Side chain replacements in a minibinder against Blautia AdaA

The target is the bifunctional transcriptional activator/DNA repair enzyme AdaA from Blautia.

Target sequence: MDTAGKLVNSSHPRHARYHAQCVIALLLEDYFFTYDEKDPWNQMPSWLSELLLNMSKIENLQEGYEKMCELAPCSPSHLCRLLKQICGKTPTQYINQERLKYAVYLLAQTDREILDICECCGFSNVSHFYHLFREQFGVSPAKFRKTI

Starting binder sequence: SKVARFEDFLEGAMGVLRESGGEVSPKKIFRRAKENPDRQKFIDGLSLDERLMFIAIMVLYRDAIESGLSPDEAIEDVRQQVLDIAAEVLARQ

Computed backbone of the complex, before any changes:
Amino acid sequence: MDTAGKLVNSSHPRHARYHAQCVIALLLEDYFFTYDEKDPWNQMPSWLSELLLNMSKIENLQEGYEKMCELAPCSPSHLCRLLKQICGKTPTQYINQERLKYAVYLLAQTDREILDICECCGFSNVSHFYHLFREQFGVSPAKFRKTI
Amino acid sequence: SKVARFEDFLEGAMGVLRESGGEVSPKKIFRRAKENPDRQKFIDGLSLDERLMFIAIMVLYRDAIESGLSPDEAIEDVRQQVLDIAAEVLARQ
């Protein structure tokens, strides 16, 4: 079950509080996760940390995988292996998750139309955006915005 | 350290809520925070995960306000809830 999606379910007010607590716990599990700096197989190289920082810029997220490969100092296959090893994600999964986080931020902070948010985040297919959003959060972007 | 980063995040989040004067709408809270340069700098420096966590914290704050707590009481209630969750998560790792 996608615990983050429970954050915005407004059908039961006590569920909103409970779901917010669950979302915070989920995010803190990732937040406190520490690469074992003493394990040489799990250390993040400096170029990867710089790449992920550069990918956090919205203009780079908009371009997506092609920009990530362009910025990487290694082959796409090496990037994929290393990102999977360190973060447990393919590059496409990483990028789409970052895009969804920006969408949630814009839904909460602005009155922008949902289709504009979808495009701003770099999604080229609205149906795919709605699918990924529902998969991650359990509700539509519109319902998410209404509840928060 | 990540614990220190978390503590700075939580302190900053509570500061933003304290300056919001009981406002519970995330859009209005963010808008008001941007009027204070120190709070704008805090918000601009948040990672996406921290932004999502702050939104969840605002939901807890809204719940506390709607249950009848004053803004100051709600801030301390939410702070303690988040600290309890963090302690539980750290104990499981």

All structures and changes in binding described here come from computation, with nothing measured in the lab.

The first mutant has R to N at position 31, in the binder's second helix, where the arginine makes no lasting contact with the target. It ranks about level with the starting design, which remains the parent sequence. The asparagine does not engage the target either, so this position probably contributes little to the interface.

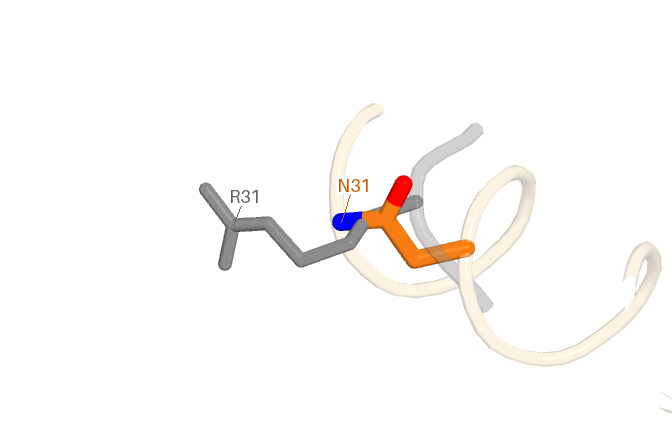
R to N at position 31, with the old side chain gray and the new one orange; target residues, blue in close-ups, are too distant to be drawn here. Throughout, dashed lines are the polar contacts of just the one model drawn; the discussion ignores those that don't recur across predictions.

The next mutant combines S to D at position 25, in a loop, R to A at position 39, in helix 3, and R to K at position 51, in helix 4. Of the old residues only R51 engages the target, lying against Y105 and hydrogen bonding to it. The combination is predicted to strengthen binding and becomes the parent sequence. K51 still rests on target Y105, without the hydrogen bond, while D25 and A39 stay out of the interface. Elsewhere, binder F6 trades target Y31 for F33, binder F9 meets target F32, and binder P26 meets target A108. Improved seating may explain the gain, but no single replacement can be credited.

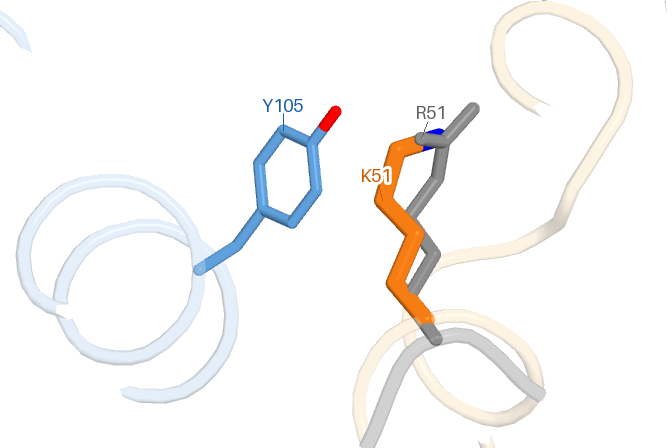
R to K at position 51, beside target Y105.

With K to M at position 51, the lysine lying against target Y105 is replaced on its own. This mutant ranks worse and is dropped. Methionine still touches Y105, but the recently gained contacts of binder F6, F9 and P26 disappear. The two side chains have similar reach, so the charged tip may help position the binder, although the local contacts do not show how.

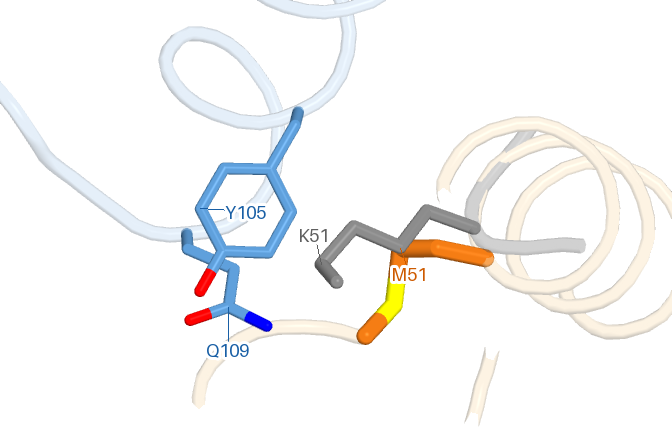
K to M at position 51, with target Y105 and Q109.

Another mutant has F to L at position 9, in helix 1, along with L to V at position 48 and D to M at position 49, both in helix 4. In the parent sequence, F9 touches target F32, L48 lies against target E98, K101 and Y102, and D49 touches target L27 and Y31 while forming a salt bridge with K101. The result is a poorer predicted binder. L9 retains F32, V48 touches Y102 and Y105, and M49 keeps the aspartate's neighbours but cannot pair with the charge on K101. The backbone hydrogen bond from binder K27 to target A108 also goes. Losing these polar links is a plausible cost, though the replacements cannot be judged separately.

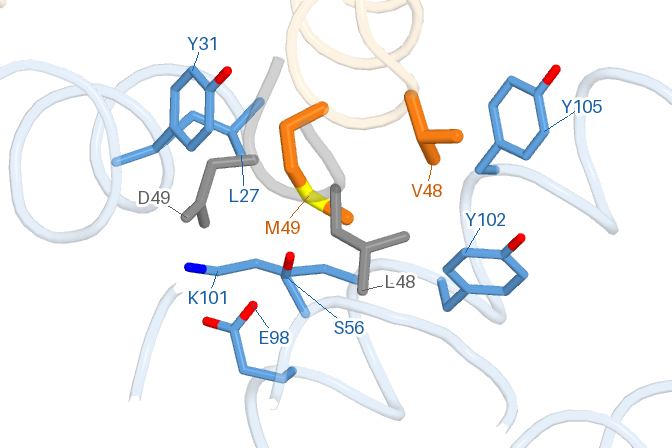
D to M at position 49 and L to V at position 48, with target residues including L27, Y31, E98, K101, Y102 and Y105.

Next comes I to E at position 55, where the helix 4 isoleucine sits against target A108. The replacement is predicted to weaken binding, so the isoleucine stays. Glutamate hydrogen bonds to target Q109, but the binder shifts, bringing its D49 near the similarly charged target D30. One new hydrogen bond probably cannot repay the cost of putting a carboxylate into a nonpolar contact.

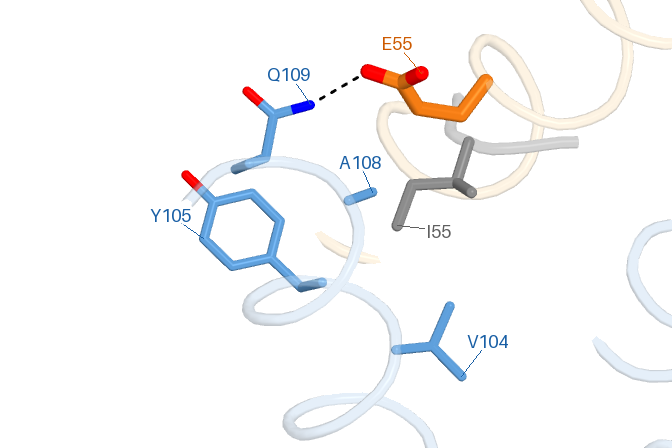
I to E at position 55, with target V104, Y105, A108 and Q109.

In helix 5, I to H at position 85 replaces a side chain nestled among target Q21, I24, A25 and L28. Predicted binding is essentially unchanged, and the parent sequence is kept. Histidine only grazes Q21, I24 and L28, while binder A86 picks up target L28 and binder V89 reaches target F33. These neighbours may make up for the looser fit.

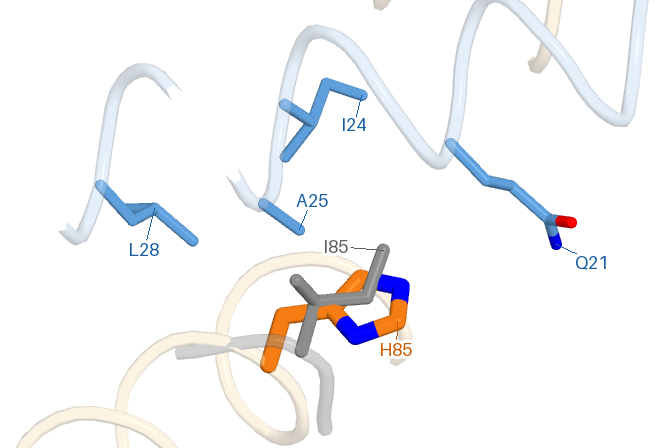
I to H at position 85, with target Q21, I24, A25 and L28.

The replacement V to T at position 24 affects a binder loop residue with no persistent target contact. The mutant ranks better and becomes the parent sequence. Threonine does not engage the target either, but binder R62 gains a hydrogen bond to the backbone of target I148. A polar side chain of similar shape might suit the loop and subtly adjust the binder, but the contacts offer no direct explanation.

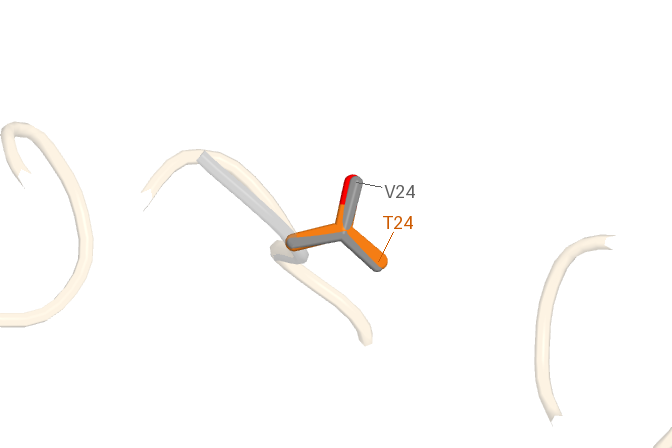
V to T at position 24, with no target residue near enough to draw.

At the binder's C terminus, Q to V at position 93 replaces a glutamine that hydrogen bonds to the backbone of target F33. This is a much poorer predicted binder and is set aside. Valine makes no stable contact with the target, and new contacts elsewhere do not compensate. The long polar glutamine likely fastens this end of the binder in a way that a short, branched hydrocarbon cannot.

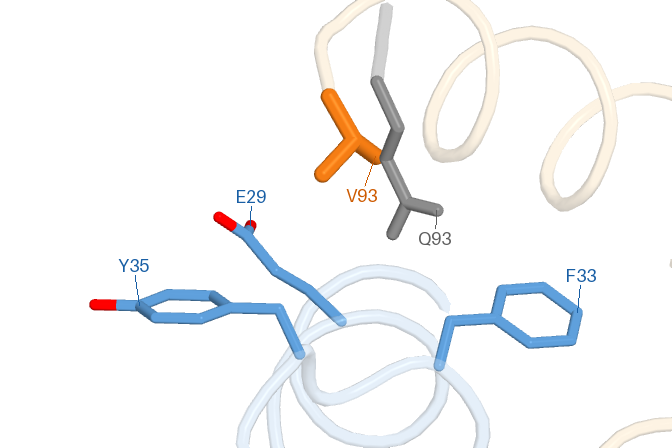
Q to V at position 93, with target E29, F33 and Y35.

Back in helix 4, A to Y at position 56 replaces an alanine touching target A20, V23 and I24. It is predicted to strengthen binding, and the mutant takes over as the parent sequence. Tyrosine keeps those partners and extends to target H19 and F144, while binder I55 gains target V104. A few contacts go, including that of binder I85 with target I24. The likely explanation is that alanine leaves room in a largely nonpolar hollow, which the aromatic ring can fill.

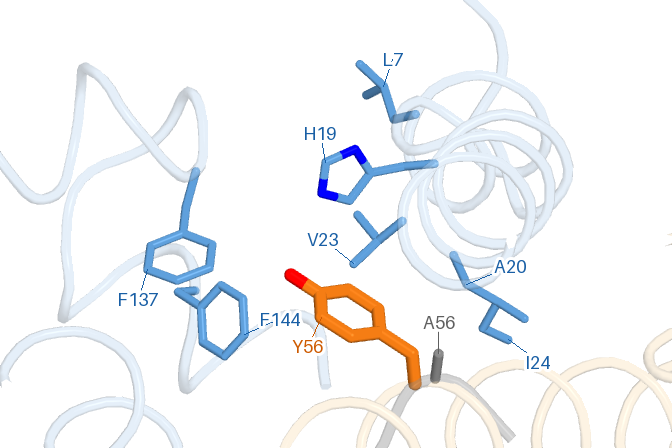
A to Y at position 56, with target L7, H19, A20, V23, I24, F137 and F144.

The following mutant has K to Q at position 27, in helix 2. The lysine lies along target Q109, T110 and D111, forms a salt bridge with D111, and shares a backbone hydrogen bond with target A108. The mutant ranks about the same and is not carried forward. Glutamine preserves the backbone bond, still touches T110 and D111, and adds a hydrogen bond to the T110 backbone. The salt bridge seems dispensable when another polar interaction takes its place.

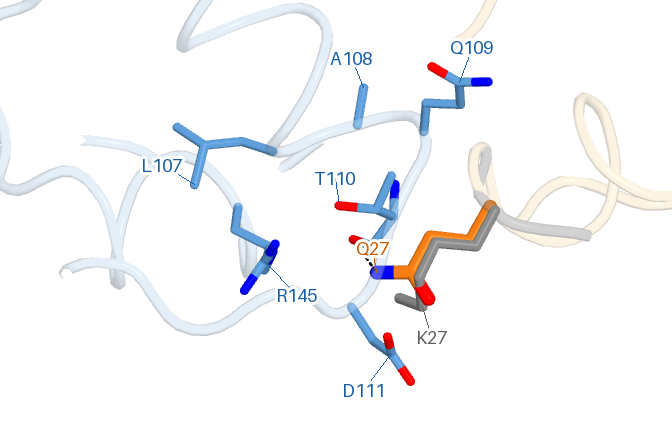
K to Q at position 27, with target L107, A108, Q109, T110, D111 and R145.

Three helix 4 replacements then come together: K to R at position 51, I to L at position 55 and Y to L at position 56. Beforehand, K51 touches target Y105, I55 touches target V104, A108 and I148, and Y56 spans target H19, A20, V23, I24 and F144. This mutant ranks far worse. R51 only brushes Y105, L55 makes glancing contact with A108 and Q109, and L56 no longer reaches H19 or F144. Looser packing along the helix is the probable cause, suggesting that shape matters even when charge or hydrophobicity is conserved. Each replacement's share is unknown.

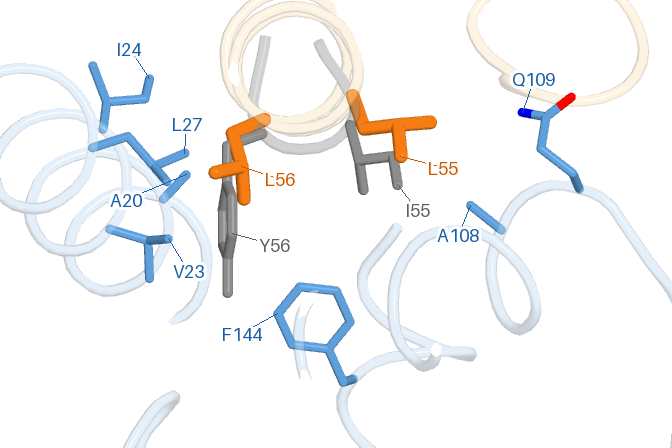
Y to L at position 56 and I to L at position 55, with target A20, V23, I24, L27, A108, Q109 and F144.

With K to E at position 27, the lysine that lies along target Q109 and T110 and pairs with D111 is replaced again. The change is predicted to weaken binding greatly. Glutamate keeps the backbone bond to target A108 and touches Q109 and T110, but loses D111 altogether. Since neutral glutamine is tolerated, the missing salt bridge alone is an unlikely explanation. More probably, a negative charge is unwelcome near the target's aspartate.

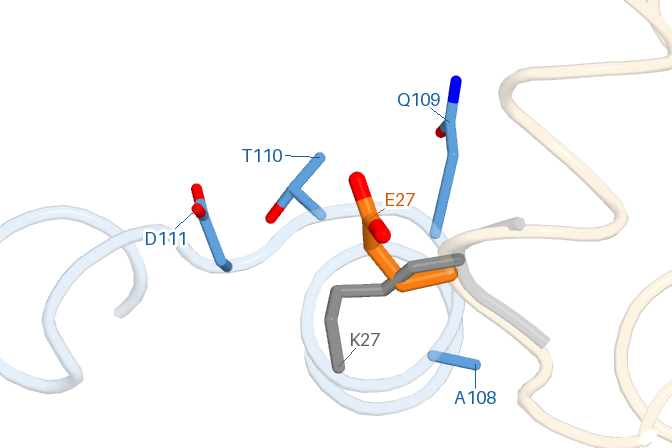
K to E at position 27, with target A108, Q109, T110 and D111.

Another mutant joins A to V at position 39 and I to L at position 43, both in helix 3, with Y to E at position 56. A39 has no regular target partner, I43 skims target Y105, and Y56 occupies the hollow reaching to target H19 and F144. It ranks worse than the parent sequence. V39 and L43 behave much like their predecessors, whereas E56 keeps only target A20, V23 and I24. Binder K27 also loses its backbone bond to target A108. Exchanging a ring for a charge in nonpolar surroundings is the natural suspect, though that replacement is not tested alone.

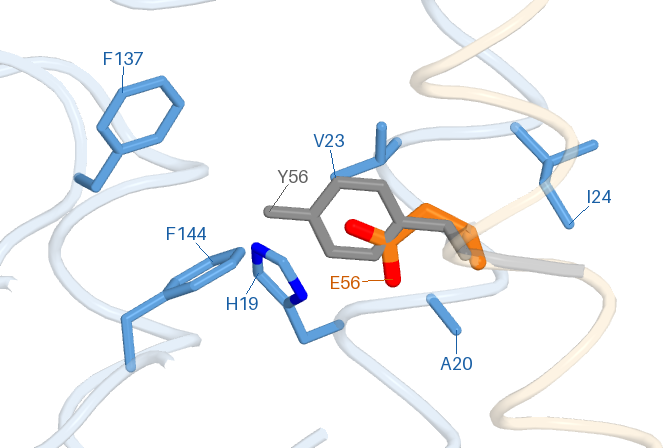
Y to E at position 56, with target H19, A20, V23, I24, F137 and F144.

In helix 5, Q to K at position 81 replaces a glutamine hydrogen bonded to target Q21. The mutant is neither a better nor a poorer predicted binder, and the parent sequence stands. Lysine makes only light contact with target R17 and Q21, which suggests that the original hydrogen bond adds little.

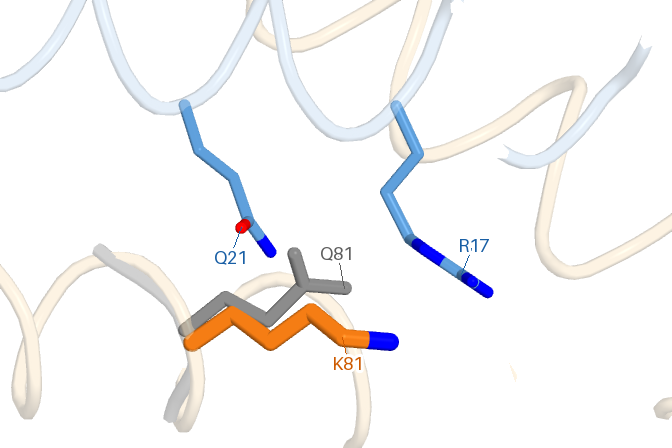
Q to K at position 81, with target R17 and Q21.

A further mutant combines K to E at position 27 with L to I at position 48 and I to F at position 57. In the parent sequence, K27 pairs with target D111, L48 rests on target E98, K101 and Y102, and I57, in helix 4, just reaches target I24. The result is a far poorer predicted binder. E27 sits close to the negative charge of D111, I48 exchanges E98 for target Y105, and F57 settles against I24, while binder M53 loses I24 and binder Y56 loses target F144. The glutamate is very damaging alone and could account for the result, leaving the effects of the other two uncertain.

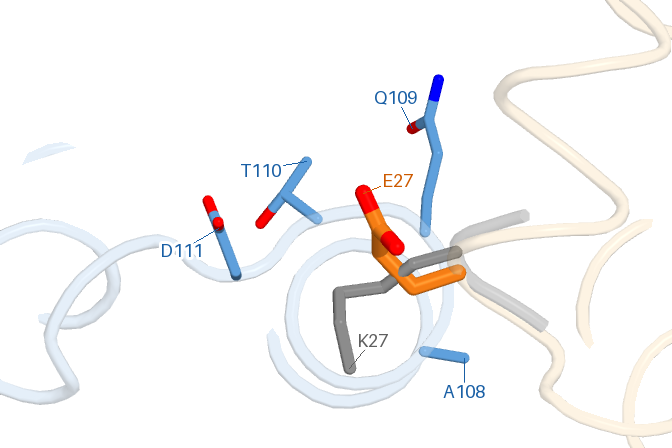
K to E at position 27 in the combined mutant, with target A108, Q109, T110 and D111.

The best design overall carries V to T at position 24, S to D at position 25, R to A at position 39, R to K at position 51 and A to Y at position 56. It is a far better predicted binder than the starting design, and its interface is modelled with confidence.

Final binder sequence: SKVARFEDFLEGAMGVLRESGGETDPKKIFRRAKENPDAQKFIDGLSLDEKLMFIYIMVLYRDAIESGLSPDEAIEDVRQQVLDIAAEVLARQ

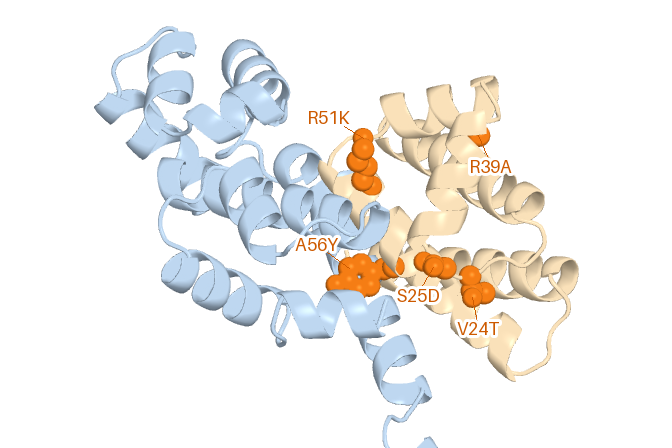
The whole final complex, with the target pale blue, the binder pale orange and side chains that differ from the start shown as orange spheres.

The predictions favor a binder whose helix 4 lays closely fitting, largely nonpolar side chains against the target's helices. Position 56 does best with an aromatic ring reaching target H19 and F144, and position 55 with an isoleucine against target V104, A108 and I148. Binder L52, M53, V59 and L60 extend this surface, while F6, F9 and V89 cover the region around target L28, F32 and F33, although none of these is tested alone.

Around that core, the predictions favor lysine over methionine at position 51, lysine or neutral glutamine at position 27, and a glutamine at position 93 that can hydrogen bond to the target backbone. An aspartate at position 49 paired with target K101 also looks useful, on less direct evidence, and threonine is preferred to valine at position 24 despite lying outside the interface. Positions 31, 81 and 85 tolerate the replacements tried. The things to avoid are a negative charge near target D111, a carboxylate at position 55 and probably 56, a short nonpolar residue at position 93, and combinations that loosen the fit of helix 4.